Nanobody design against an Actinoplanes anti-sigma factor antagonist

The target is an anti-sigma factor antagonist from Actinoplanes, or possibly one domain of it. The site is a largely hydrophobic surface of helices and adjoining loops, with a few polar side chains. The binder is a 125-residue nanobody. All structures and outcomes here are model predictions, and none has been checked by experiment.

Target sequence: MDQTALIDVELDRGHLPAALVVRISGELDFGTTPKVLSVIEGEPPAGSSMIVDLSEVGFCDSSALGVLILVQQATETVGGRTFLAGAQRQVSSALRVTSLDQLFVMCADVDAALHEIRTA

Starting nanobody: QVQLVESGGGSVQAGGSLRLSCAASGSTFKFISMGWFRQAPGKEREGVAALNTIDGRTYYADSVKGRFTVSLDNAKNTVYLQMNSLKPEDTALYYCAATHALISEDFTPEEFRYWGQGTQVTVSA

Residues are numbered sequentially along each chain, not by an antibody scheme. The nanobody starts out gripping the target with CDR1 (Thr28, Phe29, Ile32) and CDR3 (His100, Ala101, Leu102, Arg113). Every substitution is in the nanobody, and each variant is built on and compared with the working design, meaning the best one so far.

Variant 1. Phe29 goes to Tyr and Leu102 to Tyr. Phe29 rests against the target's Leu37, Ile40, Glu41 and Leu70, while Leu102 meets its Leu65 and Ile69 and makes a backbone hydrogen bond to its Ser62. Relative to the working design, the pair makes the predicted interaction weaker. No reliable binding position emerges. Both substitutions bring a hydroxyl to a greasy surface, where it may lack a partner.

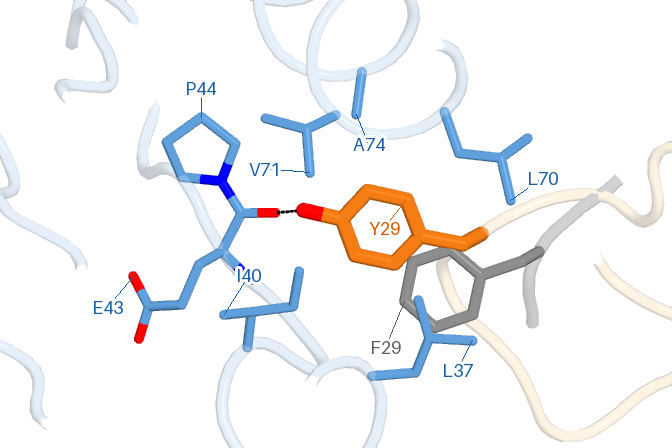
Phe29 to Tyr near the target's Leu37, Ile40 and Leu70, with the old side chain gray, the new one orange and target residues blue. In every panel, a dashed line is a polar contact in that particular model; only those that persist from model to model count as bonds in the text.

Variant 2. Phe29 goes to Arg and Lys30 to Arg, both in CDR1. Phe29 covers the target's patch around Leu37 and Leu70, whereas Lys30 only grazes that Leu70. In terms of predicted binding, this is a large step backward. The complex is too uncertain to read, but burying a charge among leucines is a plausible cost.

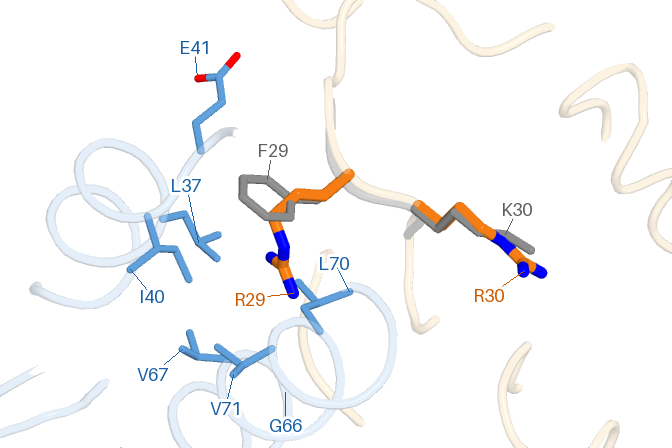
Phe29 to Arg and Lys30 to Arg, laid onto the working design's pose, near the target's Leu37, Glu41 and Leu70.

Variant 3. Thr28 goes to Tyr and Phe29 to Asp. Thr28 hydrogen-bonds to the target's Glu41, which Phe29 also touches at the edge of the hydrophobic patch. Modelled binding afterward is much weaker, and the nanobody has no dependable placement. Aspartate probably suits this spot poorly, since it removes the ring and brings a negative charge near the target's glutamate. The tyrosine's share is unknown.

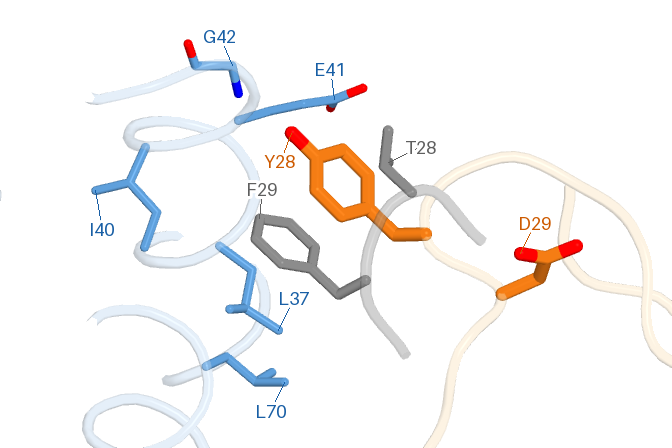
Thr28 to Tyr and Phe29 to Asp, laid onto the working design's pose, near the target's Leu37, Ile40, Glu41 and Leu70.

Variant 4. Leu102 goes to Trp and Arg113 to Tyr, both in CDR3. Leu102 lies against the target's Leu65 and Ile69. Arg113 leans on the target's Phe30 and Pro34 and hydrogen-bonds to the Phe30 backbone. The pair weakens the predicted interaction and leaves the docking uncertain. Tryptophan may be too bulky for the leucine's place, and tyrosine may be unable to reproduce the arginine's bond.

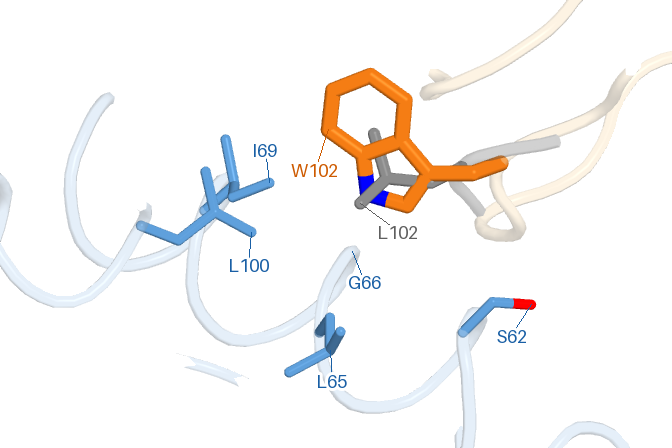
Leu102 to Trp beside the target's Ser62, Leu65, Ile69 and Leu100.

Variant 5. Thr28 goes to Lys on its own, replacing the side chain that touches and hydrogen-bonds to the target's Glu41. For predicted binding, this is a step backward from the working design. Lysine could in principle pair with the glutamate, but the model finds no trustworthy arrangement, so contacts cannot explain the result.

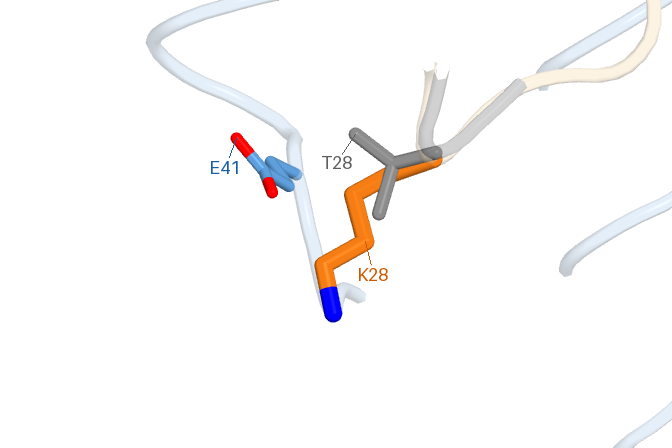
Thr28 to Lys beside the target's Glu41.

Variant 6. Phe29 goes to Tyr and Ala101 to Gln. Phe29 sits on the target's Leu37, Ile40, Glu41 and Leu70, and the methyl of Ala101 meets its Ser63. Binding is expected to be weaker, and the geometry is unresolved. Glutamine may need more room than the alanine's place offers, although the hydroxyl added at position 29 could equally be responsible.

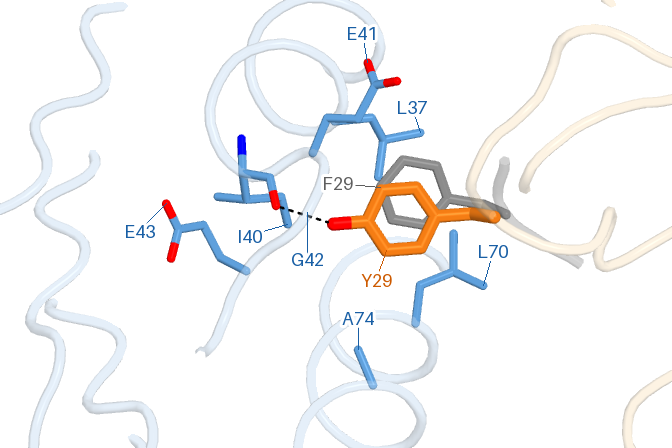
Phe29 to Tyr near the target's Leu37, Ile40, Glu41 and Leu70.

Variant 7. Thr99 goes to Tyr and Ala101 to Ser, both in CDR3. Thr99 hardly reaches the target's Phe30, and Ala101 touches its Ser63. Together they make the predicted interaction much stronger, and both are carried forward. Tyr99 lies against the target's Phe30 and Thr33 and hydrogen-bonds to the Phe30 backbone. Ser101 contacts both of the target's serines, Ser62 and Ser63. The nanobody's His100 gains contact with the target's Thr33, while Leu102 loses its bond to Ser62. The ring probably fills unused space and the serine suits its polar neighbours, but their contributions cannot be separated.

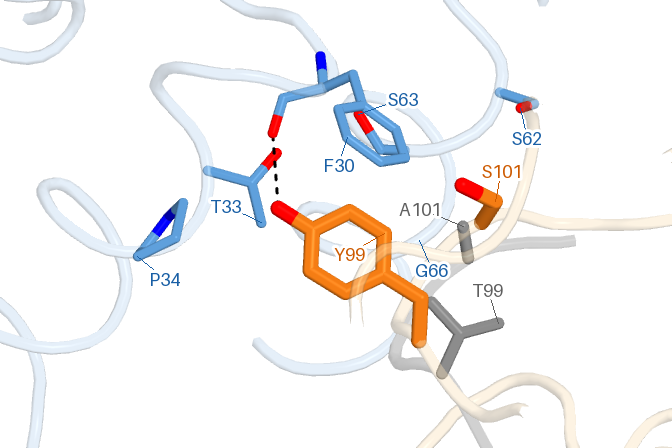
Thr99 to Tyr and Ala101 to Ser near the target's Phe30, Thr33, Ser62 and Ser63.

Variant 8. Lys30 goes to Asn and Arg113 to Leu. The lysine just brushes the target's Leu70, while the arginine lies along the target's Phe30 and Pro34. In terms of computed binding, this is a major setback, with no well-defined complex. Losing the arginine's long reach seems the likelier cause, given how little the lysine touches.

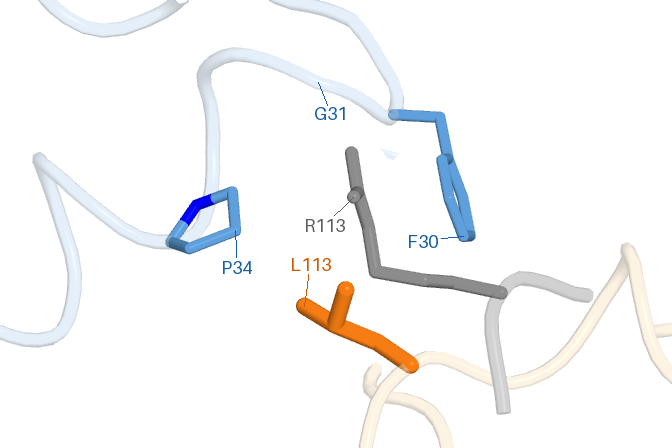
Arg113 to Leu beside the target's Phe30, Gly31 and Pro34.

Variant 9. Ser101 goes to Asn and Tyr114 to Ser. Ser101 fits against the target's Ser62 and Ser63, and Tyr114 has only a glancing contact with its Pro34. Predicted binding afterward is far weaker, and the nanobody cannot be placed with confidence. Asparagine may crowd the serines, and removing the tyrosine could also disturb the base of CDR3.

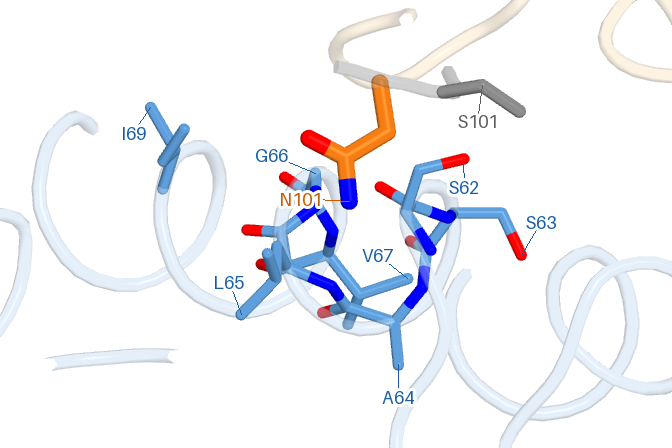
Ser101 to Asn, laid onto the working design's pose, near the target's Ser62, Ser63 and Gly66.

Variant 10. His100 goes to Tyr in CDR3, where the histidine touches the target's Thr33, Leu37 and Leu70. Relative to the working design, this makes the modelled interaction stronger, and it is kept. Tyr100 stays on the two leucines, which its larger, less polar ring probably covers better. The neighbouring contacts also shift. The nanobody's Tyr99 gives up its packing against the target's Thr33 and moves its hydrogen bond from the Phe30 backbone to that threonine. The nanobody's Leu102 reaches the target's Leu100, and its Glu111 hydrogen-bonds to the target's Ser62.

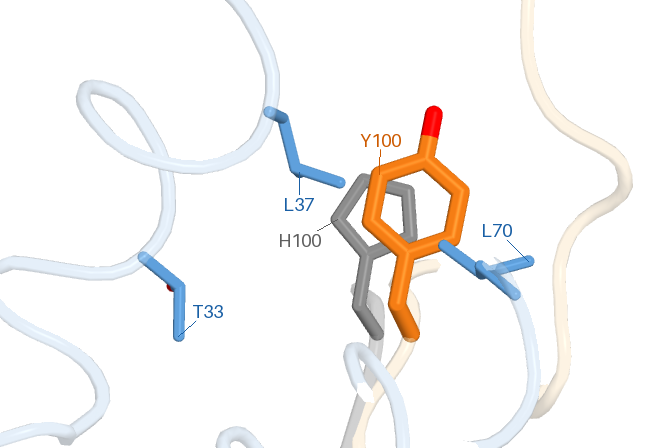
His100 to Tyr near the target's Thr33, Leu37 and Leu70.

Variant 11. Ser101 goes to Asn alone, at the contact with the target's Ser62 and Ser63. For predicted binding, this is a large step backward. Asn101 still touches both serines, but two nanobody hydrogen bonds to Ser62 disappear: the one from Glu111 and the Leu102 backbone bond, which the working design has regained. Leu102 also trades the target's Thr98 for Ile69. The larger side chain appears to nudge the loop out of position, which could account for variant 9 as well.

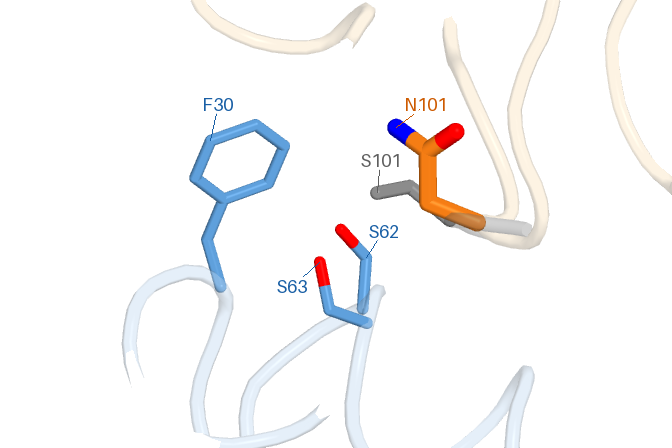
Ser101 to Asn near the target's Phe30, Ser62 and Ser63.

Variant 12. Ser101 goes to Asn and Glu111 to Ala. Ser101 touches the target's Ser62 and Ser63, and Glu111 hydrogen-bonds to that Ser62. Binding is computed to be much weaker. Asn101 keeps only Ser63, Ala111 merely skims the target's Phe30, and Leu102 again swaps the target's Thr98 for Ile69. Trimming the glutamate does not rescue the asparagine, whose large effect alone hides whatever Glu111 is worth.

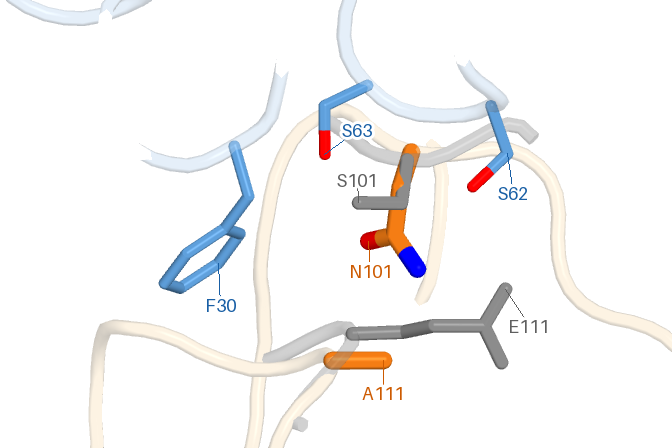
Ser101 to Asn and Glu111 to Ala near the target's Phe30, Ser62 and Ser63.

Variant 13. Thr28 goes to Lys and Pro109 to Ala. Thr28 now touches the target's Glu41 without a hydrogen bond, and Pro109 in CDR3 has no lasting contact with the target. The pair strengthens the predicted interaction, and both are carried forward. Lys28 forms a salt bridge with Glu41, Leu102 adds the target's Ile69, and Ala109 stays clear of the interface. The same lysine fared worse in variant 5, so any benefit seems to depend on context. The remodelled CDR3 may now hold it in reach of the glutamate, or removing the proline may itself help the loop.

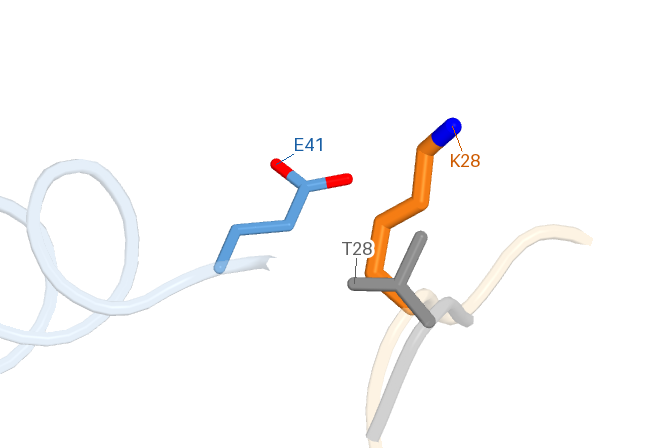
Thr28 to Lys next to the target's Glu41.

Variant 14. Phe29 goes to Leu and Tyr100 to Lys. Both rings rest on the target's Leu37 and Leu70, and Phe29 also touches its Glu41. In terms of expected binding, this is a severe loss, and no credible binding mode is found. Replacing one ring with a smaller side chain and the other with a charge probably leaves the patch poorly covered.

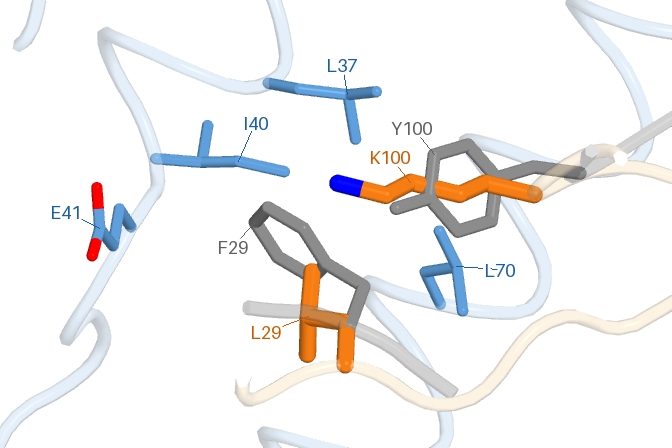
Phe29 to Leu and Tyr100 to Lys, laid onto the working design's pose, near the target's Leu37, Glu41 and Leu70.

Variant 15. Leu102 goes to Val and Arg113 to Ser. Leu102 nestles among the target's Leu65, Ile69, Thr98 and Leu100 and bonds backbone to backbone with its Ser62. Arg113 contacts the target's Phe30 and Pro34 and bonds to the Phe30 backbone. Predicted binding afterward is far weaker, with the nanobody's position in doubt. Both replacements are shorter and may fall short of these partners.

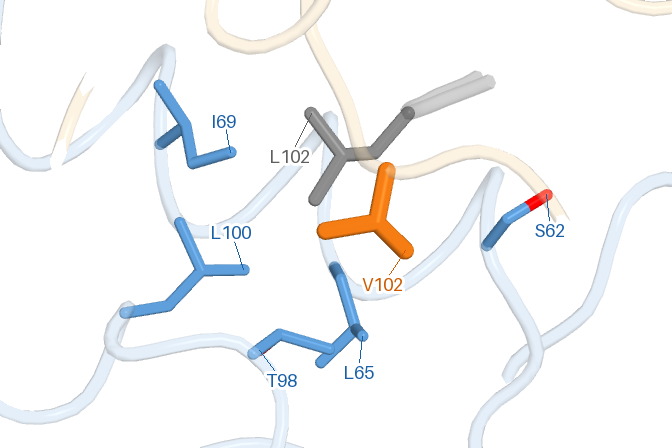
Leu102 to Val among the target's Ser62, Leu65, Ile69, Thr98 and Leu100.

Variant 16. Lys28 goes to Ser and Tyr99 back to Thr. Lys28 pairs with the target's Glu41, while Tyr99 touches its Phe30 and Ser63 and hydrogen-bonds to its Thr33. Relative to the working design, the modelled interaction is much weaker. Ser28 keeps a hydrogen bond to Glu41, but Thr99 scarcely reaches Phe30. Leu102 also loses the target's Thr98 and Leu100, and Glu111 its bond to Ser62. This suggests that the tyrosine braces CDR3, though the lost salt bridge may matter too.

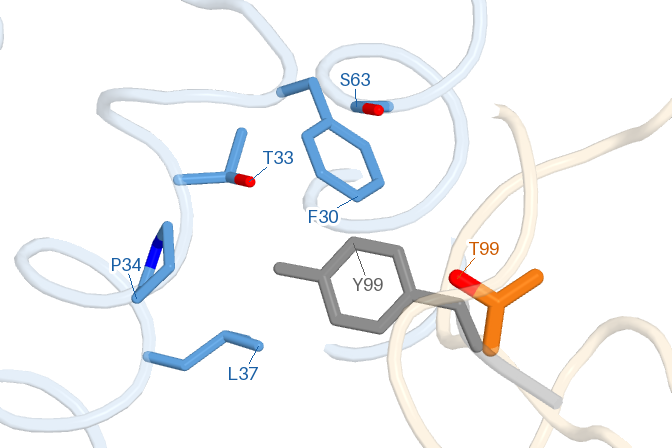
Tyr99 to Thr near the target's Phe30, Thr33 and Ser63.

Variant 17. Lys28 goes to His and Ser101 to Tyr. The lysine makes the salt bridge to the target's Glu41, and the serine sits against its Ser62 and Ser63. For predicted binding, this is a long step backward, and the complex is poorly defined. A ring probably cannot fit where even asparagine is disfavoured, and a mostly neutral histidine is a poorer partner for glutamate.

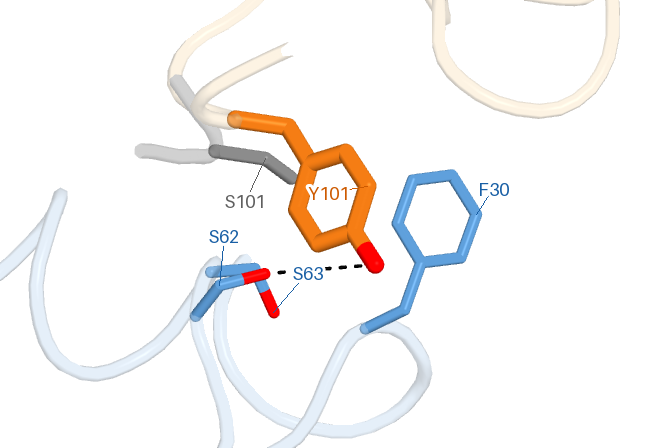
Ser101 to Tyr near the target's Phe30, Ser62 and Ser63.

The best design overall is variant 13, which carries Thr28 to Lys, Thr99 to Tyr, His100 to Tyr, Ala101 to Ser and Pro109 to Ala. It is predicted to bind far better than the starting nanobody, with a confidently modelled interface.

Final nanobody: QVQLVESGGGSVQAGGSLRLSCAASGSKFKFISMGWFRQAPGKEREGVAALNTIDGRTYYADSVKGRFTVSLDNAKNTVYLQMNSLKPEDTALYYCAAYYSLISEDFTAEEFRYWGQGTQVTVSA

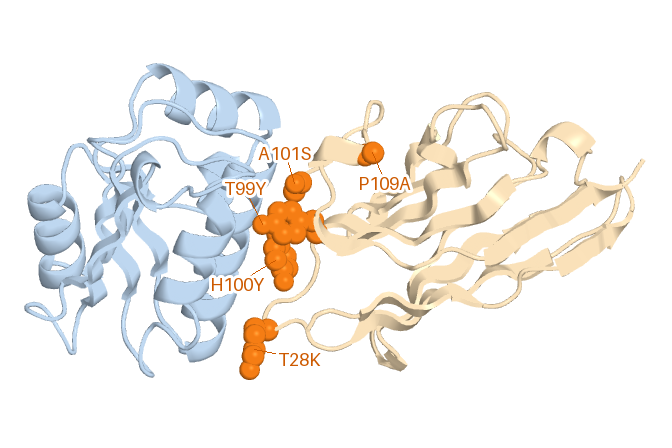
The whole final complex, with the target pale blue, the nanobody pale orange and the side chains that differ from the start as orange spheres.

The predictions favor aromatic cover for the target's Leu37 and Leu70, supplied by the nanobody's Phe29 and Tyr100, with Ile32 and Ile54 extending the hydrophobic contact to the target's Ile69. They favor a tyrosine at nanobody position 99 to reach the target's Phe30 and Thr33. Position 101 needs a small side chain such as serine, apparently so that the Leu102 backbone and Glu111 can bond to the target's Ser62. Leucine at 102 suits the target's hollow of Leu65, Ile69, Thr98 and Leu100, and arginine at 113 suits its Phe30 and Pro34. Lysine at 28 can pair with the target's Glu41, but is favored only alongside the CDR3 changes.

The clearest thing to avoid is a side chain larger than serine at nanobody position 101. The predictions also disfavor charges facing the target's leucines and every tried replacement of the nanobody's Phe29, Leu102 or Arg113, although each of those came paired with a second substitution.